# A nanobody interface with FdhD

The target was the bacterial sulfur carrier protein FdhD: MSAGKNTTFYQALHCNKKGVCQIDSIELIGEEPLMIRVEDKPYSVVMRTPGEEVFHAAGICLGEGIVDSPDDFKTIGHDINLDPNIVDIWLTPERKKKIPDLLKRKSYISQTSCGICGKQLIKDLHQVLIPAEDGFKVDIEGIFNCVKMLSKKQNYYPRTRGSHAALLFDDQLEILTFAEDVGRHNALDKAIGKAFMDRTLSKASLLVLSSRISYELVQKAARAHLPMIISKSRPTALAVQMGQSLNMTLACAFEGSKLLVLCGEDRIIKK

The starting binder was a 113-residue nanobody: QVQLQESGGGLVQPGGSLRLSCAASGTSSFKYFSGWYRQAPGKERELVASIGSAGKTDYAESVEGRFTISRDNVKNTLYLQMNSLKPEDTAMYYCRDFVSNSWGQGTQVTVSS

Modelled complex:
């Protein structure tokens, strides 16, 4: 059967403070499970807005170290019965030989994140993540233009108020990929996955997020070698510590005209 | 709308050759991952060959060395060159666009003396 809808109309009672009510038809963001299988075994189930499932799965695989290149996939696609909520991933024999070591490291970090301090988590991440390279710079006007473009690209949010978005730019501030999803992690995975599968991810230099930056979003961006993240909300403290240790620039744009630069300010041209 | 149209099947003697084609329309995703599957009577549909975005190919062990997959991204067409055909290659052959989650209707290949 076809994938579920990415938005759905629903009847709702719209009331003001005086208790005057009317029935309105409102649009709500879709949320359905996606099963990701690797080598015929369940790997992950994520709740996401339907659409772009193969790119979403590719982004997850990159972020979690299942692959380093699209060539590590033997195949990636929906299951053989065309279930829109299942993506099947098969790896090359060469990549499979490397996965147990990578999975042990990722599994160790997952297993030890509960109850550990941020200093230990950052040390563990340096064993699997490479600091961002220098070279990319952008002025403040360019940053705000990129932030404005996120709002212009968002299609679900104006209609549902229930989605997040990720937008990737190259070093000339041209759009590479965009994705929108009920989940902020899903939006980033979809955007990264598209650029990854297009083989344009190496050009990506600036990421704009509609949400706050969490440590998981920094990890995903670092796996994609992204040097800069601009968000619309303040990052978490751990995300800033990770960004600092990985030589990344993290900033948030607020009040329509202000920018807080939390780390990596030498990539920002301040004229 | 995505449409995949296979052609090139037929009856051939053991040791013979056939070239299958699959023309895709209504999609730009054929270039990422596409491939050929086959289904013999009473058996499950199996992957025969796949081709990725940089042209990297992969083959089922049973056909390696005999079959060659290729893709023309300008014509949006997938090909399968089948040489040294054996009776066990008899099946309905389907092309697939892995990203758009689409199958063709199939083309029959029959290898018999």
């Amino acid at each position: 059967m076809s994938a579920g809808k990415n938005t759905t109309f629903y009847q709702a009672l719209h009331c003001n403070k005086k208790g005057v009510c009317q029935i309105d038809s409102i649009e709500l963001i879709g949320e359905e499970p996606l099963m990701i299988r690797v080598e015929d075994k369940p790997y992950s189930v994520v709740m996401r807005t339907p659409g772009e499932e193969v790119f979403h799965a590719a982004g997850i695989c990159l972020g979690e170290g299942i692959v380093d290149s699209p060539d590590d996939f033997k195949t990636i696609g929906h299951d053989i019965n065309l279930d829109p909520n299942i993506v099947d991933i098969w790896l090359t024999p060469e990549r499979k030989k490397k996965i147990p070591d990578l999975l042990k490291r990722k599994s160790y970090i997952s297993q030890t994140s509960c109850g550990i301090c941020g200093k230990q988590l950052i040390k563990d991440l340096h064993q699997v993540l490479i600091p961002a390279e220098d070279g990319f710079k952008v002025d403040i006007e360019g940053i705000f233009n990129c932030v404005k473009m996120l709002s212009k690209k968002q299609n679900y949010y104006p209609r549902t108020r229930g989605s997040h978005a990720a937008l990737l730019f190259d070093d000339q501030l041209e759009i590479l990929t965009f994705a929108e999803d009920v989940g902020r992690h899903n939006a980033l995975d979809k955007a990264i996955g598209k650029a990854f599968m297009d083989r344009t991810l190496s050009k990506a230099s600036l990421l704009v997020l509609s949400s706050r930056i969490s440590y998981e979003l920094v990890q995903k961006a670092a796996r994609a070698h992204l040097p800069m993240i601009i968000s619309k909300s303040r990052p978490t403290a751990l995300a800033v510590q990770m960004g600092q240790s990985l030589n990344m620039t993290l900033a948030c744009a607020f009040e329509g005209s202000k920018l807080l630069v939390l780390c990596g300010e030498d990539r920002i041209i301040k004229k | 709308q995505v449409q995949l149209q296979e052609s090139g099947g037929g009856l051939v003697q053991p040791g013979g050759s056939l070239r299958l084609s699959c023309a895709a329309s209504g999609t730009s995703s054929f270039k990422y991952f596409s491939g050929w599957y086959r289904q013999a009577p009473g058996k499950e549909r199996e992957l025969v060959a796949s081709i990725g975005s940089a042209g990297k190919t992969d083959y089922a062990e049973s056909v390696e060395g005999r079959f060659t997959i290729s893709r023309d991204n300008v014509k949006n067409t997938l090909y399968l060159q089948m040489n040294s055909l054996k009776p066990e290659d008899t099946a309905m052959y389907y092309c697939r666009d892995f990203v758009s989650n689409s199958w063709g209707q199939g083309t029959q290949v029959t290898v018999s003396s």

The site centred on a target strand, K74 to H78, with its adjoining loops and the helices carrying F55, D71 and M197. All three of the nanobody's CDR loops reached it, as did part of the framework. Numbering is sequential along each chain and follows no antibody scheme.

Every structure and binding change here was computed, not measured. Each candidate was made from, and compared with, the best design so far, called the template.

## CDR3 and CDR2 at the flanks of the site

The V99W form of the binder was predicted to grip the target far less tightly. V99, in CDR3, had rested against target V54 and F55, and with tryptophan no reliable binding mode emerged. The large indole probably did not fit a space suited to valine.

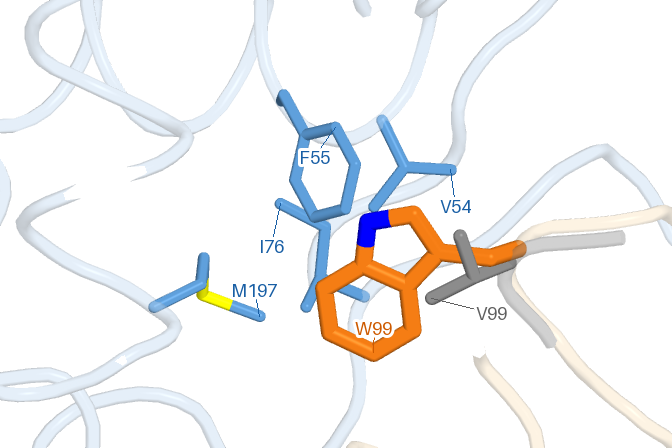
V99W overlaid on the template's pose near target V54, F55, I76 and M197, with the old side chain gray, the new one orange and target residues blue. Throughout, dashed lines are the polar contacts of just the one model drawn; a bond that most other predictions lack is treated as absent in the text.

In the calculations, K56S+D58Q appeared to compromise binding. In CDR2, K56 had hydrogen-bonded to the backbone of target D71, which serine hardly reached. Glutamine at 58 still lay against target K74 but lacked aspartate's salt bridge. Binder S53 gained a hydrogen bond to the backbone of target M197, apparently too little compensation. Neither mutation could be blamed alone.

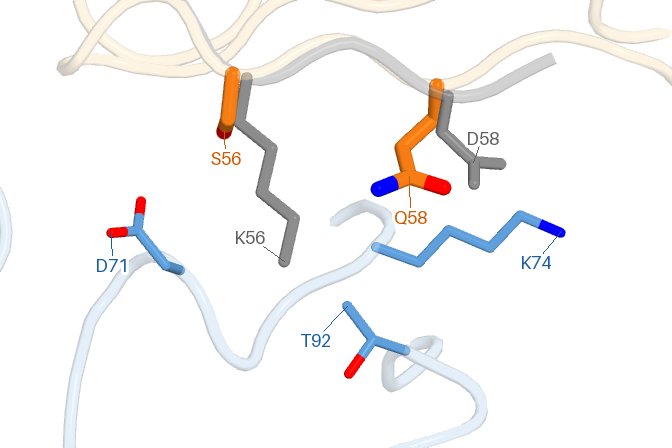
K56S+D58Q with target D71, K74 and T92.

## CDR1 and CDR2 around target M197

The predicted effect of Y32M on binding was a large reduction. Y32, in CDR1, had nestled against target F55, M197 and D198 and hydrogen-bonded to D198. Methionine offers neither a flat ring nor a hydroxyl, which may explain why the complex became uncertain.

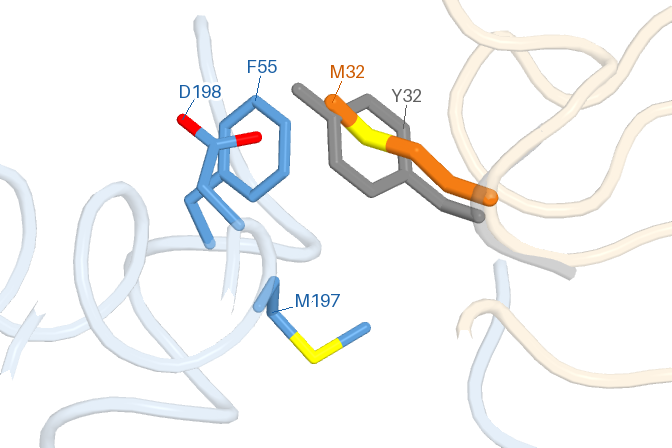
Y32M overlaid on the template's pose near target F55, M197 and D198.

With S53I, the model suggested, the binder may well bind more avidly. Serine had hydrogen-bonded to target R199, whereas isoleucine lay against P70, M197 and R199. Covering this partly nonpolar patch was probably worth more than the polar link. This candidate became the template.

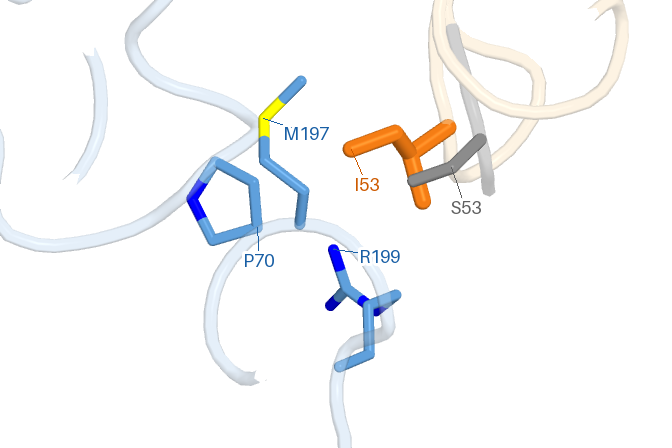
S53I with target P70, M197 and R199.

## The CDR2 face

The D58L form was predicted to hold the target much more weakly, and could not be placed reliably. Aspartate had formed a salt bridge with target K74. Leucine is of similar size, but would put a greasy side chain beside that positive charge.

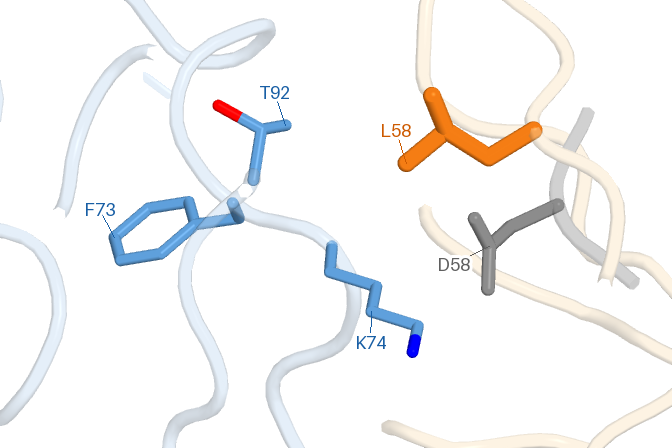
D58L with target F73, K74 and T92.

I53Y appeared to compromise computed binding severely. Isoleucine's contacts with target P70, M197 and R199 gave way to an uncertain arrangement. The patch seemed to suit a compact hydrophobic group better than a long, rigid aromatic one.

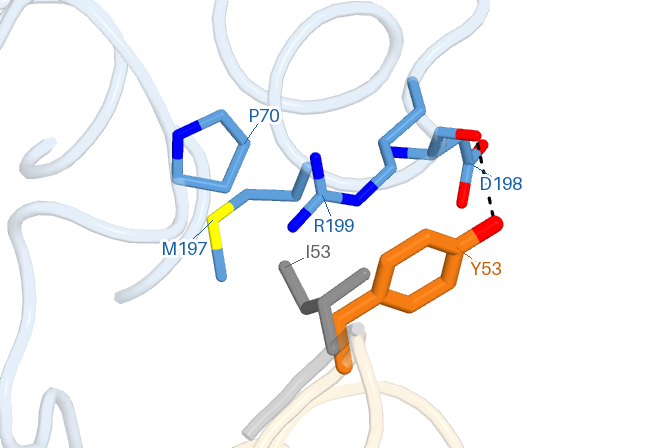
I53Y with target P70, M197, D198 and R199.

## Aromatic residues on and beside the target strand

For F33N, the modelled effect on binding was a steep reduction. The CDR1 phenylalanine had covered target F73 through I76, along with M197. Asparagine touched only T75 and hydrogen-bonded to the I76 backbone, apparently a poor exchange for broad nonpolar burial.

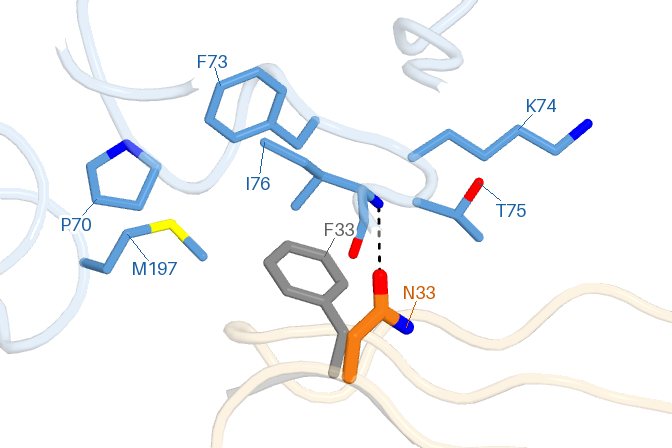
F33N with target P70, F73, K74, T75, I76 and M197.

With F98L, the binder was expected to bind less avidly. F98, in CDR3, had stretched across target T75, I76 and G77, but leucine reached only G77. The main-chain hydrogen bond to target H78 survived, pointing to lost ring coverage as the cost.

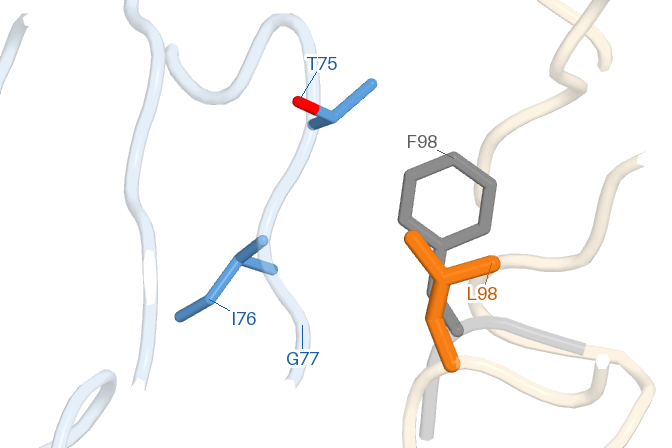
F98L with target T75, I76 and G77.

The Y32R form was predicted to grip far less tightly. Arginine might in principle pair with target D198, but no dependable complex formed. As with methionine, a flexible chain seemed unable to replace tyrosine's ring against target F55 and M197.

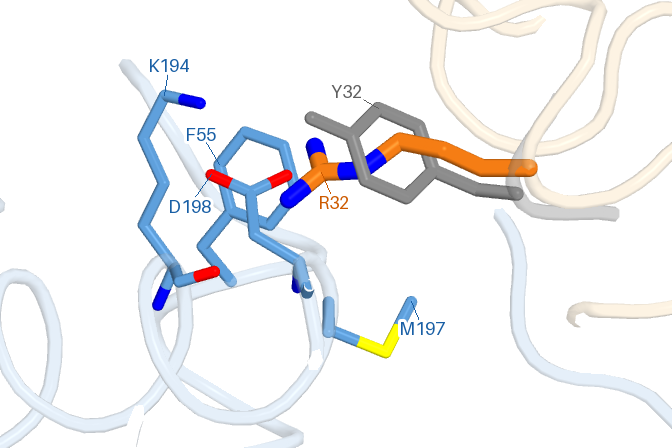
Y32R overlaid on the template's pose near target F55, K194, M197 and D198.

## CDR2 near target E94

A54G+K56R appeared to boost binding in the model. In this template, K56 only grazed target T92 and E94, whereas arginine lay against T92 and formed a salt bridge with E94. Position 54 stayed at the fringe of target D71 and R199, and binder D58 lost its salt bridge to target K74. Arginine's reach was a plausible cause of the gain, though it was never separated from the glycine. Both mutations entered the template.

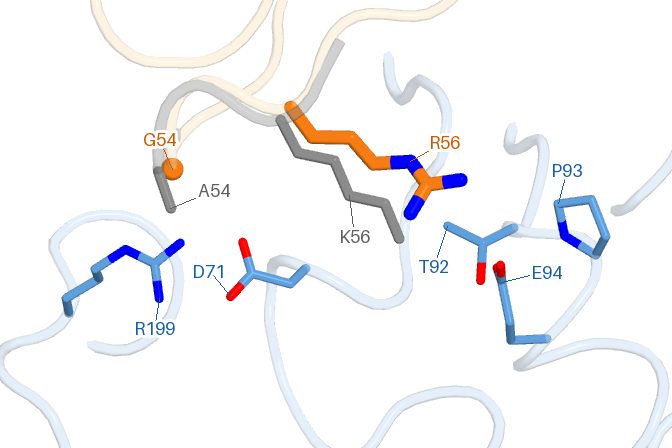
A54G+K56R with target D71, T92, P93, E94 and R199.

## The CDR1 side of the interface

The computed effect of F33Y was a large loss of binding. Tyrosine kept most of phenylalanine's contacts, losing target K74 and adding a hydrogen bond to the backbone of target P70. These modest changes did not explain so large a drop, although burying a hydroxyl here may be costly.

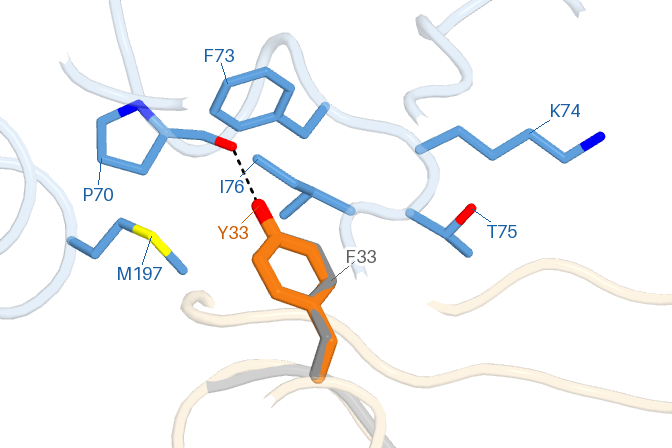
F33Y with target P70, F73, K74, T75, I76 and M197.

With Y32R+F33Y, the prediction was for far less avid binding, and the binder's position became uncertain. The pair disturbed both CDR1 rings, including Y32, which by now hydrogen-bonded to target K194 as well as D198. Each mutation had been unfavorable alone, and neither rescued the other.

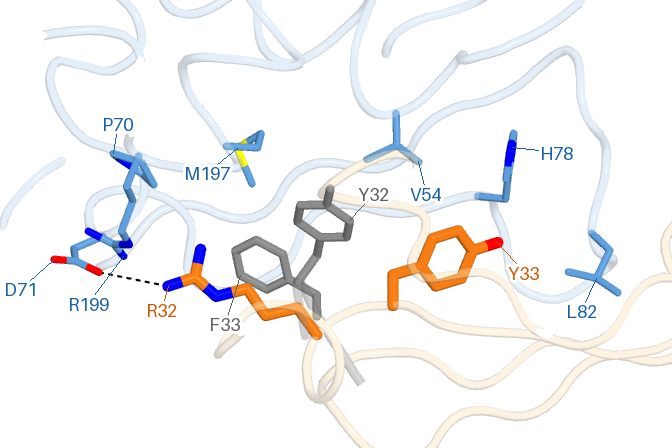
Y32R+F33Y with target V54, P70, D71, H78, L82, M197 and R199.

The K31G+D58Y form was modelled as gripping much less tightly, with no trustworthy placement. Glycine removed the salt bridge from K31, in CDR1, to target D198, while tyrosine put a bulky ring where D58 had touched target K74. Either change could have been responsible.

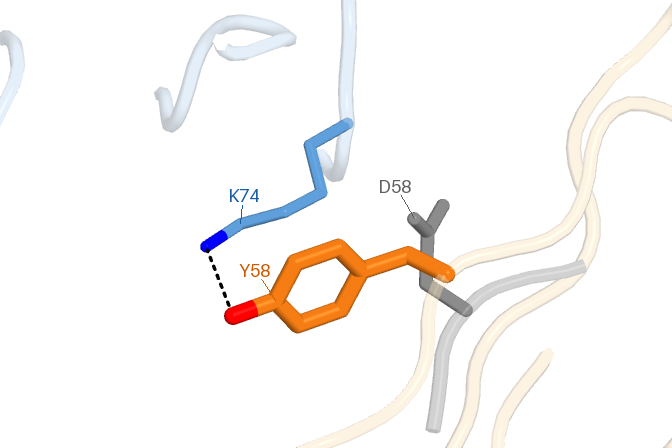
The D58Y mutation with target K74.

## CDR2 around target K74

G52N appeared to strengthen predicted binding. Glycine had made no lasting contact, but asparagine hydrogen-bonded to the backbones of target D71 and F73 and leaned against K74. Its small amide probably satisfied exposed main-chain groups. Binder I53 also reached target D71, the G54 backbone hydrogen-bonded to that residue, and framework R45 met target I80, while V99 lost touch with target V54. This candidate became the template.

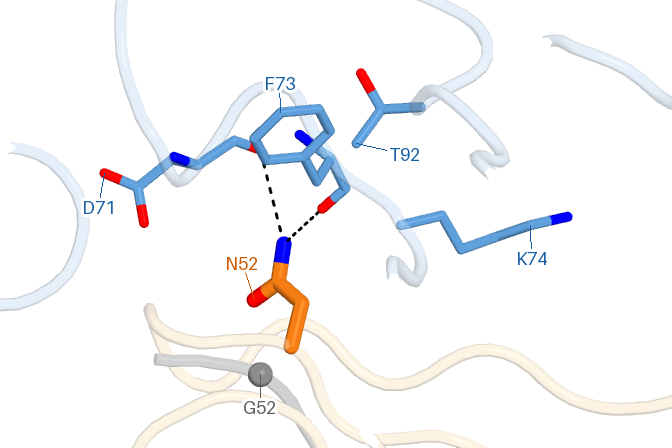
G52N with target D71, F73, K74 and T92.

The effect of D58K, judged against the new template, was a sharp reduction in computed binding, with no convincing complex. Lysine would face target K74, like charge against like. D58 had kept its contact there without the salt bridge, so this result and D58L together suggested that a short acidic side chain suited the surroundings even without a direct ion pair.

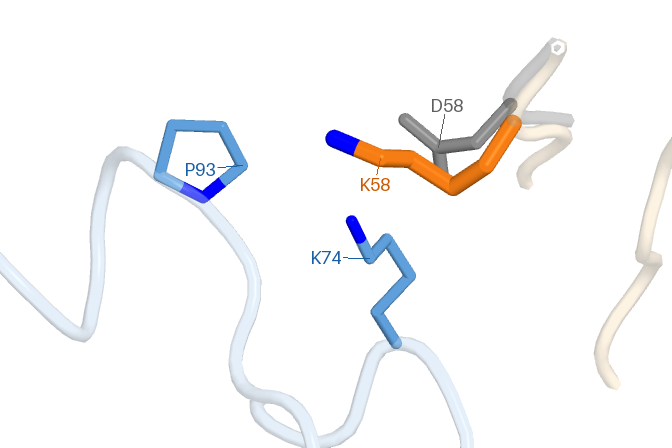
D58K overlaid on the template's pose near target K74 and P93.

## CDR1 and CDR3

With S28V, the binder was expected to bind about as before. Neither serine nor valine at this CDR1 position made steady contact with the target, so the added hydrophobic surface had nothing to engage. The template was unchanged.

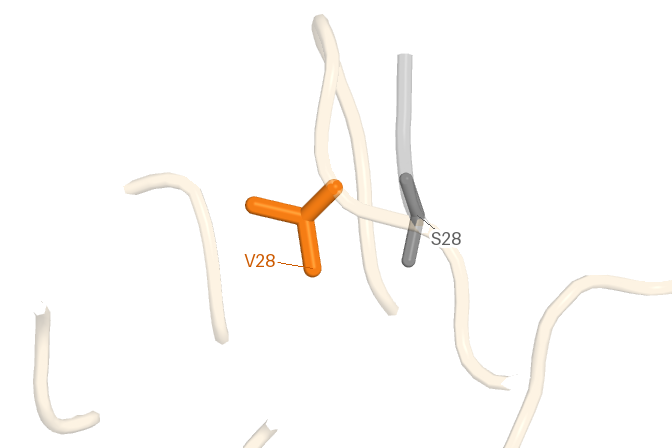
S28V, with no target residue close enough to be drawn.

The F33Y+V99L form was predicted to grip far less tightly, and its placement was unreliable. It altered both the ring over the target strand and the valine against target F55. Since F33Y alone had been very unfavorable, little could be inferred about leucine at 99.

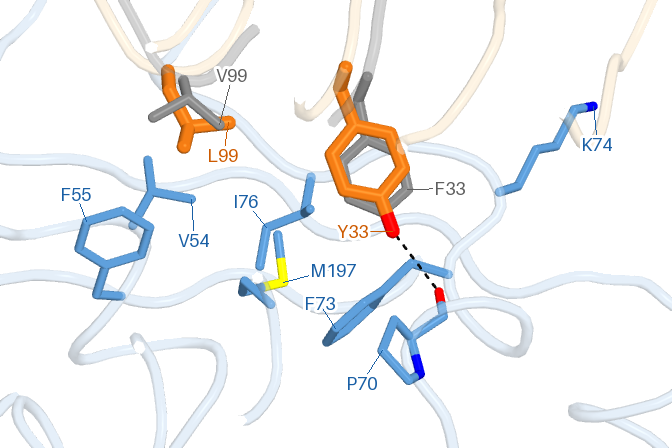
F33Y+V99L with target V54, F55, P70, F73, K74, I76 and M197.

## The resulting interface

The best design carried G52N+S53I+A54G+K56R, all in CDR2. It was predicted to bind far better than the starting nanobody, with a confidently modelled interface.

Its sequence was: QVQLQESGGGLVQPGGSLRLSCAASGTSSFKYFSGWYRQAPGKERELVASINIGGRTDYAESVEGRFTISRDNVKNTLYLQMNSLKPEDTAMYYCRDFVSNSWGQGTQVTVSS

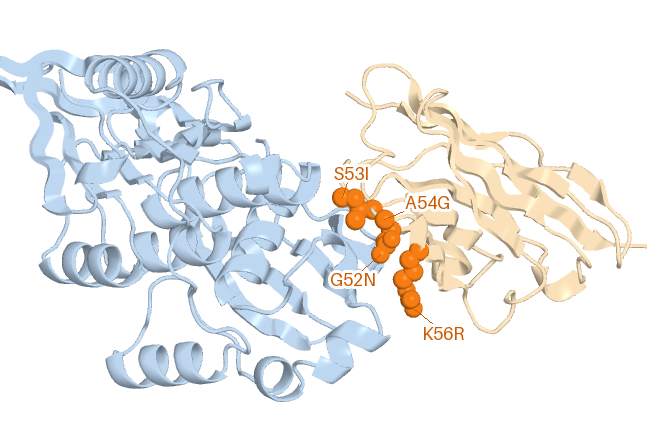
The whole final complex, with the target pale blue, the binder pale orange and side chains that differ from the start as orange spheres.

The predictions favored an aromatic core: binder Y32 against target F55, M197 and D198, F33 over target F73 to I76 and M197, and F98 along target T75 to G77. Beside it, valine at 99 suited target F55. Binder R96, N101, Y37, R45 and W103 engaged the target from H78 to L82, but were never varied.

In CDR2, the predictions favored a small amide at 52 for the target's backbone, a compact hydrophobic residue at 53 for target P70 and M197, and aspartate at 58 beside target K74. Arginine at 56, reaching target E94, was favored in company with glycine at 54. They argued against replacing the core rings, even by adding a hydroxyl at 33, against bulky aromatics at 53 or 99, and against a hydrophobic or positive side chain at 58.